Researcher: The target is 3-dehydroquinate dehydratase from Leptospira, possibly just one domain of it: MSKNDSQKIRIILTLNEEEFFGLRTLPKADFLEIRLDQFRSDNDTPEKILHKIKELSASCVFTYRQPEDSSLESLGIWNRDNIAPLLSGLESGKHYIDLELDKDNPVFNGIDEDRFGIIRSVHSFSGVPDFEELLFFLRPVTEEVLATVKSELPFQRIFKIAALPKDEQESEEFQHSALKLSKFCAKQNIPIGFCGILMGESGKEFRIFPEKIGSQFTYCCLGEPKAPGQVDLETVLSKRKLKD

The starting binder is a 94-residue minibinder: MSEEKKRKLTEEDLEELEEMLRIIIRSSGDHDEDRAKFYLRYFLQYFLKFYKRHGGNPEVEEILEILIRAYYNGHSADEIFEVYEELLEIVRRR

A model of the two together, with the target as the first chain:
Amino acid sequence: MSKNDSQKIRIILTLNEEEFFGLRTLPKADFLEIRLDQFRSDNDTPEKILHKIKELSASCVFTYRQPEDSSLESLGIWNRDNIAPLLSGLESGKHYIDLELDKDNPVFNGIDEDRFGIIRSVHSFSGVPDFEELLFFLRPVTEEVLATVKSELPFQRIFKIAALPKDEQESEEFQHSALKLSKFCAKQNIPIGFCGILMGESGKEFRIFPEKIGSQFTYCCLGEPKAPGQVDLETVLSKRKLKD
Amino acid sequence: MSEEKKRKLTEEDLEELEEMLRIIIRSSGDHDEDRAKFYLRYFLQYFLKFYKRHGGNPEVEEILEILIRAYYNGHSADEIFEVYEELLEIVRRR
């Protein structure tokens, strides 16, 4: 893994079904997140997704968000069998799979980790974790990397934590703990990418400037925000002066 | 050498697992059931997977599976903790 990968902020654009299929050109984001729970699971949908990805030459994050971690109702039912045409057709080493840390996601059972990067994700609606609690989540992610016998994965394994603060004090606490974790990982040479997200309106600044809380990634939306605190891609690009 | 290297749990691993558990105990002691169950959700799944992968004791695995079932059947964090001291003794082979 190069130093450039660990220092570069990556922009992930989350899309629903209508937005994704409506794309005519590749948006200026590093990855397109396909929330499969927000896609209908018609028989031809996997092939249509694959064709659009190839048409755009997109790198994607595939997510099947469990109900406990989503504010949205699921629109489709996905399993290993109905997603297989999509996964088998994807270019190796170009895409991420989001795997929630507390369980194996059945839709992605048996994926070949030589083909996909892995995001291990946690969503907290029960308050913000402090530094020791962040280390609690980091431990299993680190152990997965250490258990891998291969010398290199397609991308750096990512630990993602999104937390909803109850008030401004919790917002400030998360900012401090996330930045401290990022510095700890760097100082200890822990080979895990970090994505920290402060949910809600108090986190908007860090969607635009994730480095201020040590996050190497940010998630944005297309057009109108779908939840409090989301920031659209054009605003992120404009504020970061990346529209050149 | 094999493609996946299995290793026995060390005292350092046990200390790390105990630290993870202290977060849950702190939440239960503060009567914050939601926070305790939030961390328990991750602890049980992580420990079972880690223990199986690294040559775990079948008795420990059975206890962990019972605790996971209790969690999903709606048992409280305190009820699950009543069994946890037994688990620690087994993991330490005492």
């Amino acid at each position: 893994m190069s130093k450039n990968d660990s220092q570069k902020i990556r922009i992930i654009l989350t899309l629903n079904e209508e937005e994704f299929f409506g794309l005519r050109t590749l948006p200026k984001a590093d990855f397109l997140e396909i929330r499969l729970d927000q896609f209908r699971s018609d028989n031809d949908t996997p092939e249509k997704i694959l064709h659009k990805i190839k048409e755009l030459s997109a790198s994607c994050v595939f997510t099947y968000r469990q109900p406990e971690d989503s504010s949205l109702e699921s629109l489709g039912i996905w399993n290993r069998d109905n997603i297989a045409p999509l996964l088998s057709g994807l270019e190796s080493g170009k895409h991420y799979i989001d795997l929630e840390l507390d369980k194996d996601n059945p839709v992605f059972n048996g994926i070949d980790e030589d083909r996909f990067g892995i995001i291990r994700s946690v969503h907290s609606f029960s308050g913000v974790p402090d530094f020791e609690e962040l280390l609690f989540f980091l431990r299993p992610v680190t152990e997965e990397v250490l258990a891998t016998v291969k010398s290199e994965l397609p991308f750096q394994r990512i630990f993602k934590i999104a937390a909803l603060p109850k008030d401004e004090q919790e917002s400030e606490e998360f900012q401090h703990s996330a930045l401290k974790l990022s510095k700890f990982c760097a100082k200890q040479n822990i080979p895990i990418g970090f994505c920290g997200i402060l949910m809600g309106e108090s986190g908007k600044e860090f969607r635009i400037f994730p480095e201020k809380i040590g996050s190497q990634f940010t998630y944005c939306c297309l057009g109108e925000p779908k939840a409090p605190g989301q920031v659209d891609l054009e605003t992120v690009l404009s504020k970061r002066k990346l529209k050149d | 050498m094999s493609e996946e290297k299995k290793r026995k749990l060390t005292e350092e691993d046990l200390e790390e697992l105990e630290e993870m558990l202290r977060i849950i105990i702190r939440s239960s002691g503060d009567h914050d059931e939601d926070r305790a169950k939030f961390y328990l959700r991750y602890f049980l799944q992580y420990f079972l997977k880690f223990y199986k992968r690294h040559g775990g004791n079948p008795e420990v695995e059975e206890i962990l599976e019972i605790l996971i079932r209790a969690y999903y059947n709606g048992h409280s964090a305190d009820e699950i903790f009543e069994v946890y001291e037994e688990l620690l003794e087994i993991v330490r082979r005492r």

Every structure here is a computed model, and whether a substitution strengthens, weakens or leaves binding alone was also judged by computation, not by experiment.

The first mutant has two substitutions, tyrosine in place of Ile23 and tyrosine in place of Asp34. Ile23, on the binder's first helix, packs against the target's Glu133 and Phe136. Asp34, on the second helix, only grazes the target's Ser126. What happens?

Modeller: The pair is expected to hurt badly, so the starting design remains the running best. Neither tyrosine settles into a position the model is sure of. Tyrosine is much bulkier than either original residue, which may be the trouble, but the two substitutions can't be separated here.

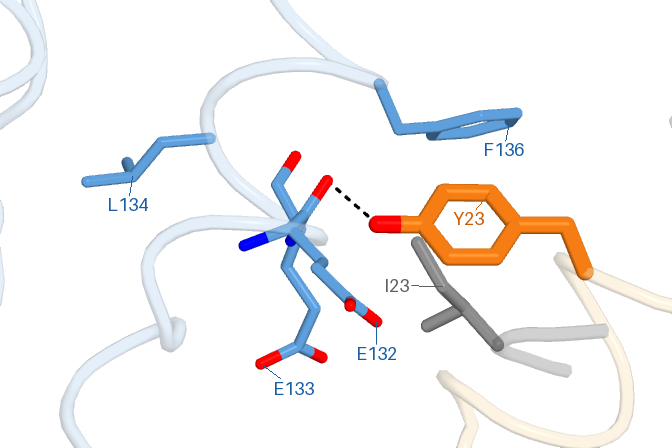
Tyrosine in place of Ile23, with the target's Glu132, Glu133, Leu134 and Phe136; the old side chain is gray, the new one orange and the target's residues blue. Throughout, dashed lines are the polar contacts of just the one model drawn; some don't hold up in repeat predictions, and the text doesn't count them.

Researcher: Next, glutamine in place of Glu3. This residue is in the loop before the first helix and has no lasting contact with the target. Does losing its charge matter?

Modeller: It is predicted to be harmless, ranking about level with the starting design, which stays the running best. Gln3 doesn't reach the target either. The model does lose a salt bridge between the binder's Arg26 and the target's Glu133, with little effect on the ranking.

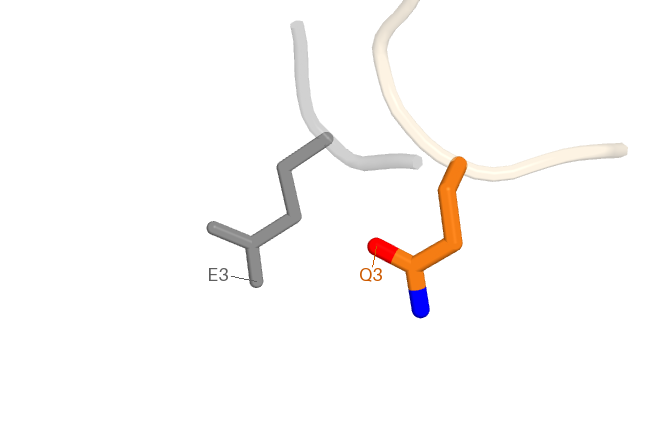
Glutamine in place of Glu3, with no target residue close enough to be drawn.

Researcher: Now lysine in place of Gly29, in the loop between the first two helices. The glycine touches nothing on the target. What does a long, positive side chain do there?

Modeller: This mutant ranks higher and becomes the running best. Lys29 itself makes no steady contact, so any benefit is indirect. Nearby, Ile24 now packs on the target's Phe136 and Ser27 hydrogen-bonds to Glu133, while Arg26 loses its salt bridge with Glu133. A positive charge may simply suit a neighbourhood rich in acidic target residues, but the contacts don't prove it.

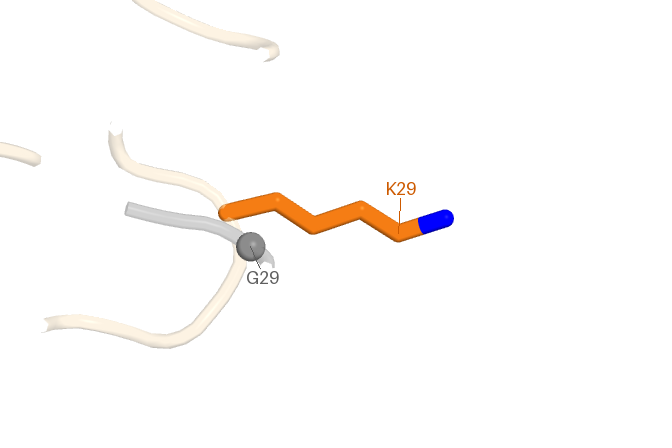
Lysine in place of Gly29, with no target residue close enough to be drawn.

Researcher: On that background, take leucine in place of Glu16, on the first helix. The glutamate packs on the target's Arg139 but also sits near Glu143, a like charge. Does an uncharged side chain do better?

Modeller: No, it underperforms in silico, and the Lys29 design remains the running best. Leu16 still packs on Arg139, but it has no negative charge to offer that arginine, which probably outweighs any relief from Glu143. Farther along, the binder's Gln45 loses its contacts with the target's Lys103 and Asp104.

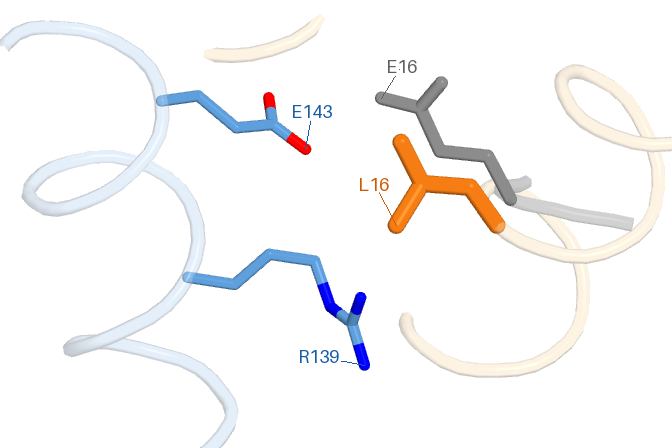
Leucine in place of Glu16, with the target's Arg139 and Glu143.

Researcher: Then glutamine in place of Ser27, near the end of the first helix. The serine packs on the target's Glu133 and hydrogen-bonds to it. Could a longer polar side chain do the same job?

Modeller: It is predicted to be harmful, so the running best is unchanged. Gln27 still lies against Glu133, but the hydrogen bond is gone. The likely reason is size: the longer side chain may not fit where the small serine did. Arg41 also loses its salt bridge with the target's Asp69.

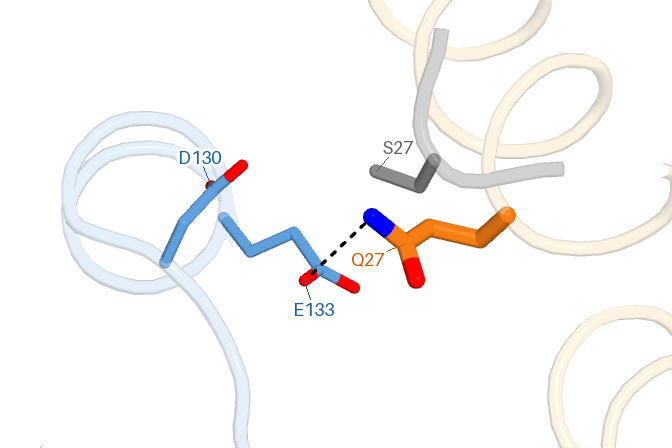
Glutamine in place of Ser27, with the target's Asp130 and Glu133.

Researcher: The next mutant pairs leucine in place of Glu16 with valine in place of Lys49. Lys49, on the second helix, forms a salt bridge with the target's Glu144, though it is also close to the positive Arg120. How does the pair fare?

Modeller: It ranks far lower, and the Lys29 design is kept. Leu16 packs on Arg139 as before, while Val49 has no steady contact at all. Leucine at 16 was already unfavourable by itself, less severely, so losing the lysine's charge probably adds to the harm.

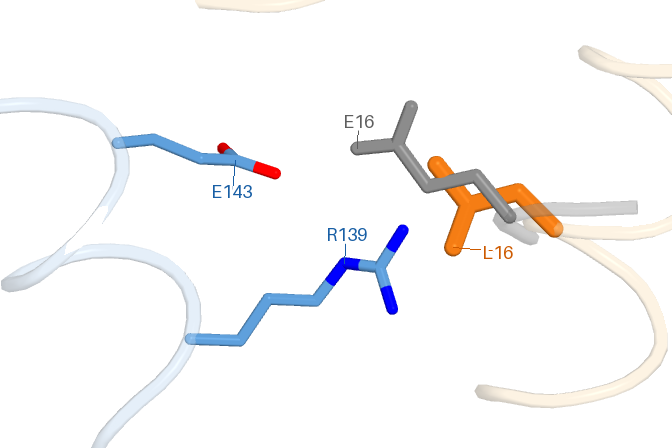
Leucine in place of Glu16, from the mutant that also changes Lys49, with the target's Arg139 and Glu143.

Researcher: Another pair: histidine in place of Ile24 and histidine in place of Arg35. Ile24, on the first helix, packs on the target's Phe136. Arg35, on the second, hydrogen-bonds to the backbone of Ser126 and forms a salt bridge with Glu133. What changes?

Modeller: The mutant underperforms in silico by a wide margin, leaving the running best in place. His24 still packs on Phe136, and His35 keeps the hydrogen bond to Ser126's backbone but not the salt bridge. Losing arginine's dependable positive charge is a plausible cause, though the more polar residue at 24 could share the blame.

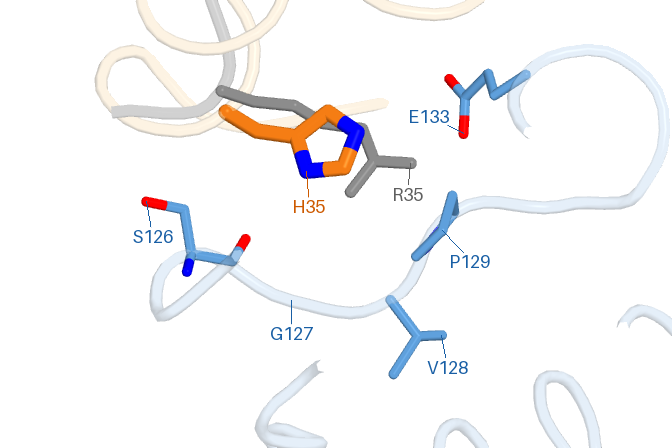
Histidine in place of Arg35, with the target's Ser126, Gly127, Val128, Pro129 and Glu133.

Researcher: Back to Lys49, this time with phenylalanine in its place and nothing else changed. Can aromatic packing replace the salt bridge with Glu144?

Modeller: The prediction is strongly against it, and the running best stands. Phe49 does find contacts, packing on the target's Pro140 and Glu144. Even so, an uncharged ring can't pair with the glutamate's charge, which may be what counts here.

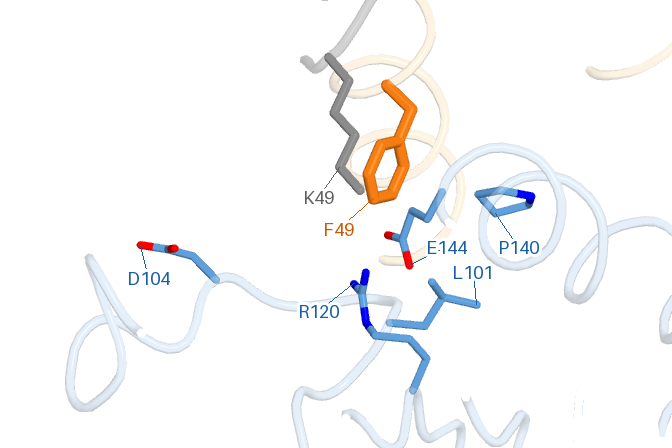
Phenylalanine in place of Lys49, with the target's Leu101, Asp104, Arg120, Pro140 and Glu144.

Researcher: What about tyrosine in place of Arg41? This second-helix arginine forms salt bridges with the target's Asp69 and Asp102, with the positive Lys103 close by.

Modeller: This one is expected to hurt a great deal, so Arg41 stays in the running best. The model can't place Tyr41 with confidence. Whatever its position, a neutral side chain can't form salt bridges with two aspartates, and that is the simplest explanation.

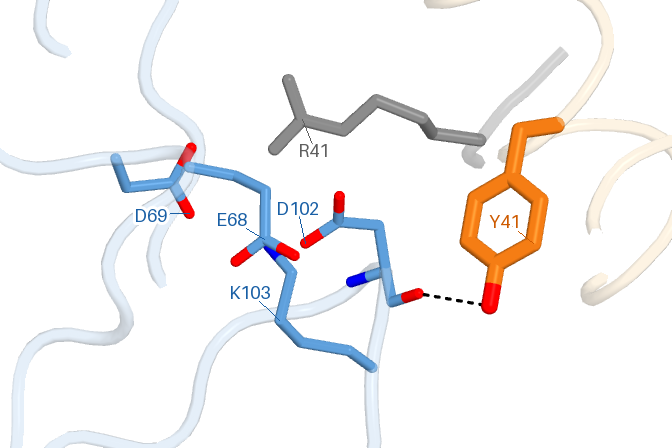
Tyrosine in place of Arg41, with the target's Glu68, Asp69, Asp102 and Lys103.

Researcher: Now arginine in place of Glu12 together with glutamate in place of Asp34. Glu12, on the first helix, has no steady target contact, and Asp34 just grazes Ser126. Does either matter?

Modeller: Together they outperform the Lys29 design in silico, and this mutant becomes the running best. Yet Arg12 touches nothing on the target, and Glu34 grazes Ser126 much as the aspartate did. The contacts don't explain the gain, and nothing shows which substitution provides it.

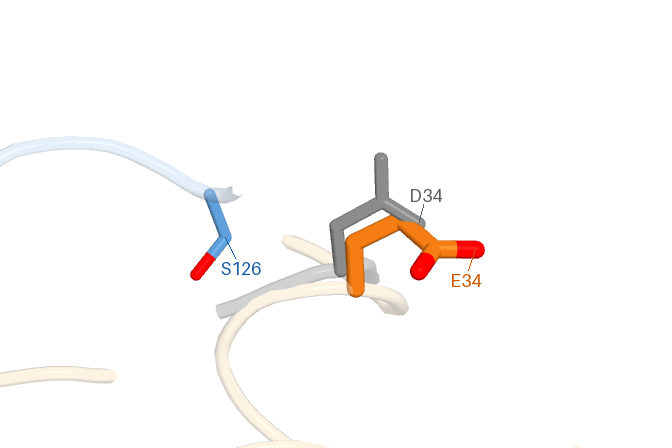
Glutamate in place of Asp34, with the target's Ser126.

Researcher: Next door, try arginine in place of Asp13, also on the first helix and also without steady target contact.

Modeller: It is predicted to be very harmful, and the running best doesn't change. Arg13 makes no steady contact either, but contacts elsewhere on the same helix disappear: Ile23's packing on the target's Glu133, Arg26's salt bridge with Glu132 and Ser27's hydrogen bond to Glu133. Reversing the charge may disturb the binder itself, though the model doesn't show how.

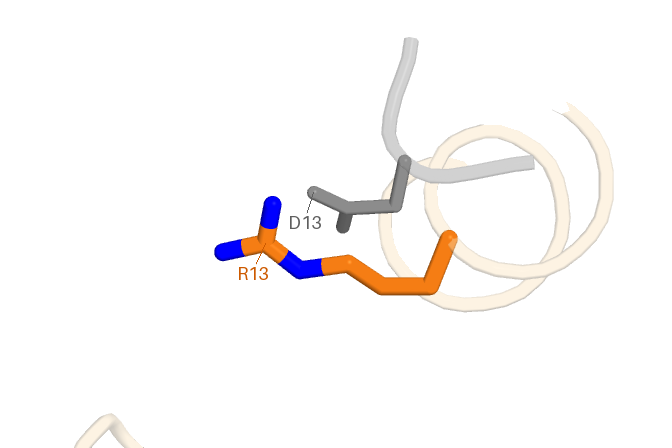
Arginine in place of Asp13, with no target residue close enough to be drawn.

Researcher: And alanine in place of Leu17? It is on the first helix too, and has no steady contact with the target.

Modeller: This mutant ranks far lower, so Leu17 is retained. Ala17 doesn't touch the target, but Met20 loses its packing on Arg139, Ser27 its hydrogen bond to Glu133 and Phe38 its packing on Val122. Leucine's larger nonpolar side chain probably helps hold the binder's helices together.

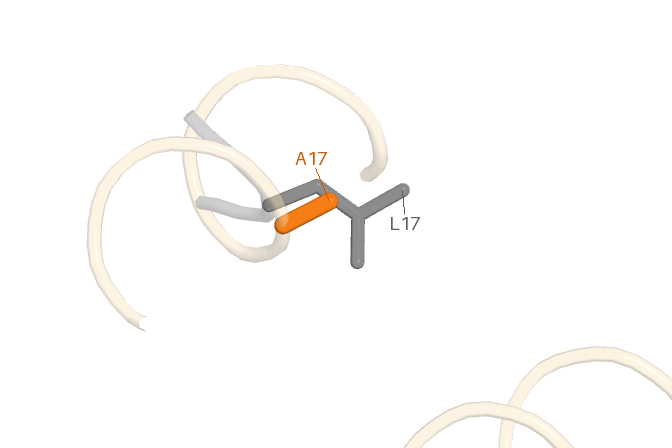
Alanine in place of Leu17, with no target residue close enough to be drawn.

Researcher: Take tyrosine in place of Arg26, near the end of the first helix. The arginine forms salt bridges with the target's Asp130 and Glu132.

Modeller: It is predicted to be harmful, by a large margin, and the running best holds. Tyr26 makes no steady contact. Two acidic target residues lose their positive partner, which is reason enough.

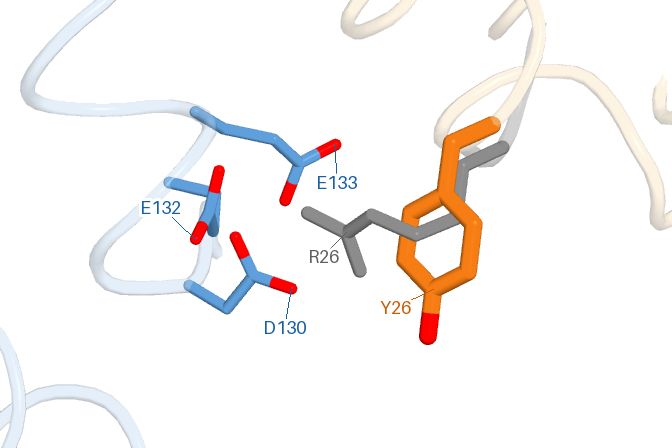
Tyrosine in place of Arg26, with the target's Asp130, Glu132 and Glu133.

Researcher: Position 34 again, now with lysine in place of Glu34, which only grazes Ser126. Could a positive residue reach an acidic partner?

Modeller: It does, and the mutant still ranks far lower, so Glu34 stays. Lys34 forms a salt bridge with the target's Asp69 and hydrogen-bonds to the backbone of Glu68. Meanwhile Ile23 loses its packing on Glu133 and Phe136, and Arg35 its hydrogen bond to Ser126's backbone. The new contacts may cost more than they bring.

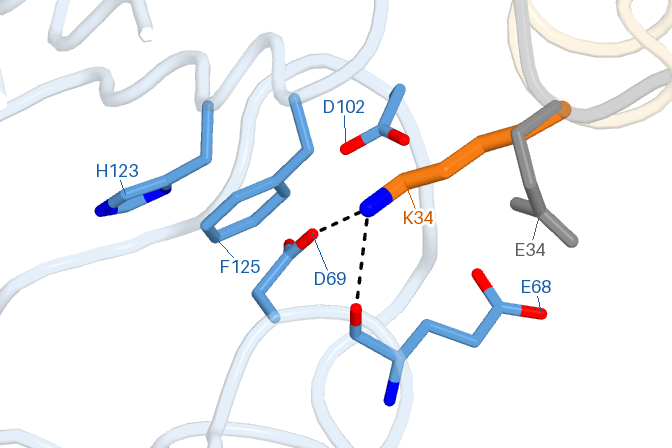
Lysine in place of Glu34, with the target's Glu68, Asp69, Asp102, His123 and Phe125.

Researcher: Finally, valine in place of Ile23, which packs on the target's Glu133 and Phe136. What does trimming the side chain do?

Modeller: The valine mutant ranks higher and is the new running best. Val23 packs on the same two residues, so the contacts alone don't account for the gain. A slightly smaller nonpolar side chain may just fit more easily.

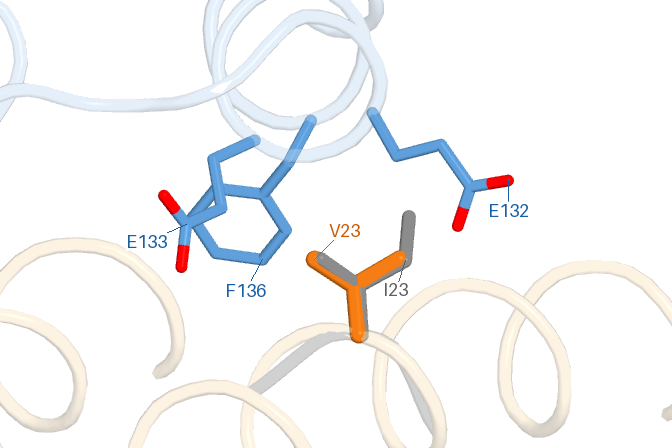
Valine in place of Ile23, with the target's Glu132, Glu133 and Phe136.

Researcher: So which design comes out on top?

Modeller: The last one, which carries Arg12, Val23, Lys29 and Glu34 and is predicted to be far better than the start: MSEEKKRKLTERDLEELEEMLRVIIRSSKDHDEERAKFYLRYFLQYFLKFYKRHGGNPEVEEILEILIRAYYNGHSADEIFEVYEELLEIVRRR

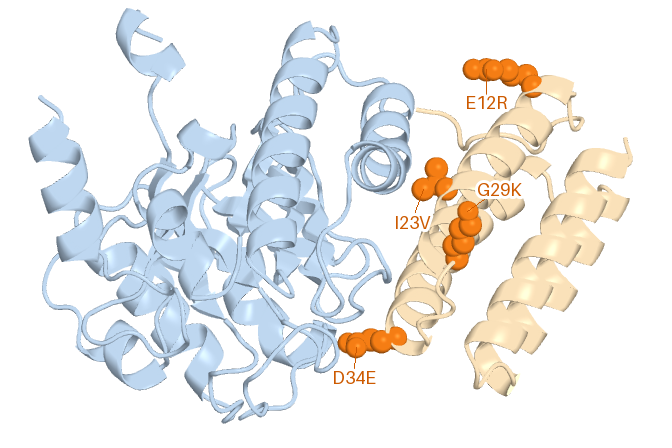
The whole final complex, with the target in pale blue, the binder in pale orange and the side chains that differ from the start as orange spheres.

Researcher: What does this target want from a binder?

Modeller: The predictions favor positive side chains facing its acidic residues: Arg26 toward Asp130 and Glu132, Arg41 toward Asp69 and Asp102, and Lys49 toward Glu144. Uncharged replacements at 26 and 41 rank far lower, as does phenylalanine at 49. Arg35 probably belongs with them, though it was tested only alongside a change at 24.

Between these charges, the target's Phe136, Phe137 and Val122 call for nonpolar and aromatic partners, which Met20, Val23, Ile24, Phe38, Tyr39, Tyr42 and Phe43 supply. At 23, a compact nonpolar residue is favored; tyrosine there failed, but only in a pair. Position 27 favors a small polar serine beside Glu133, and position 16 a glutamate beside Arg139.

Avoid trading a salt bridge for bulk, and don't judge a substitution by its own new contacts alone, as lysine at 34 shows. Residues that never touch the target deserve care too: Leu17 and Asp13 appear to matter, while lysine at 29 is expected to help.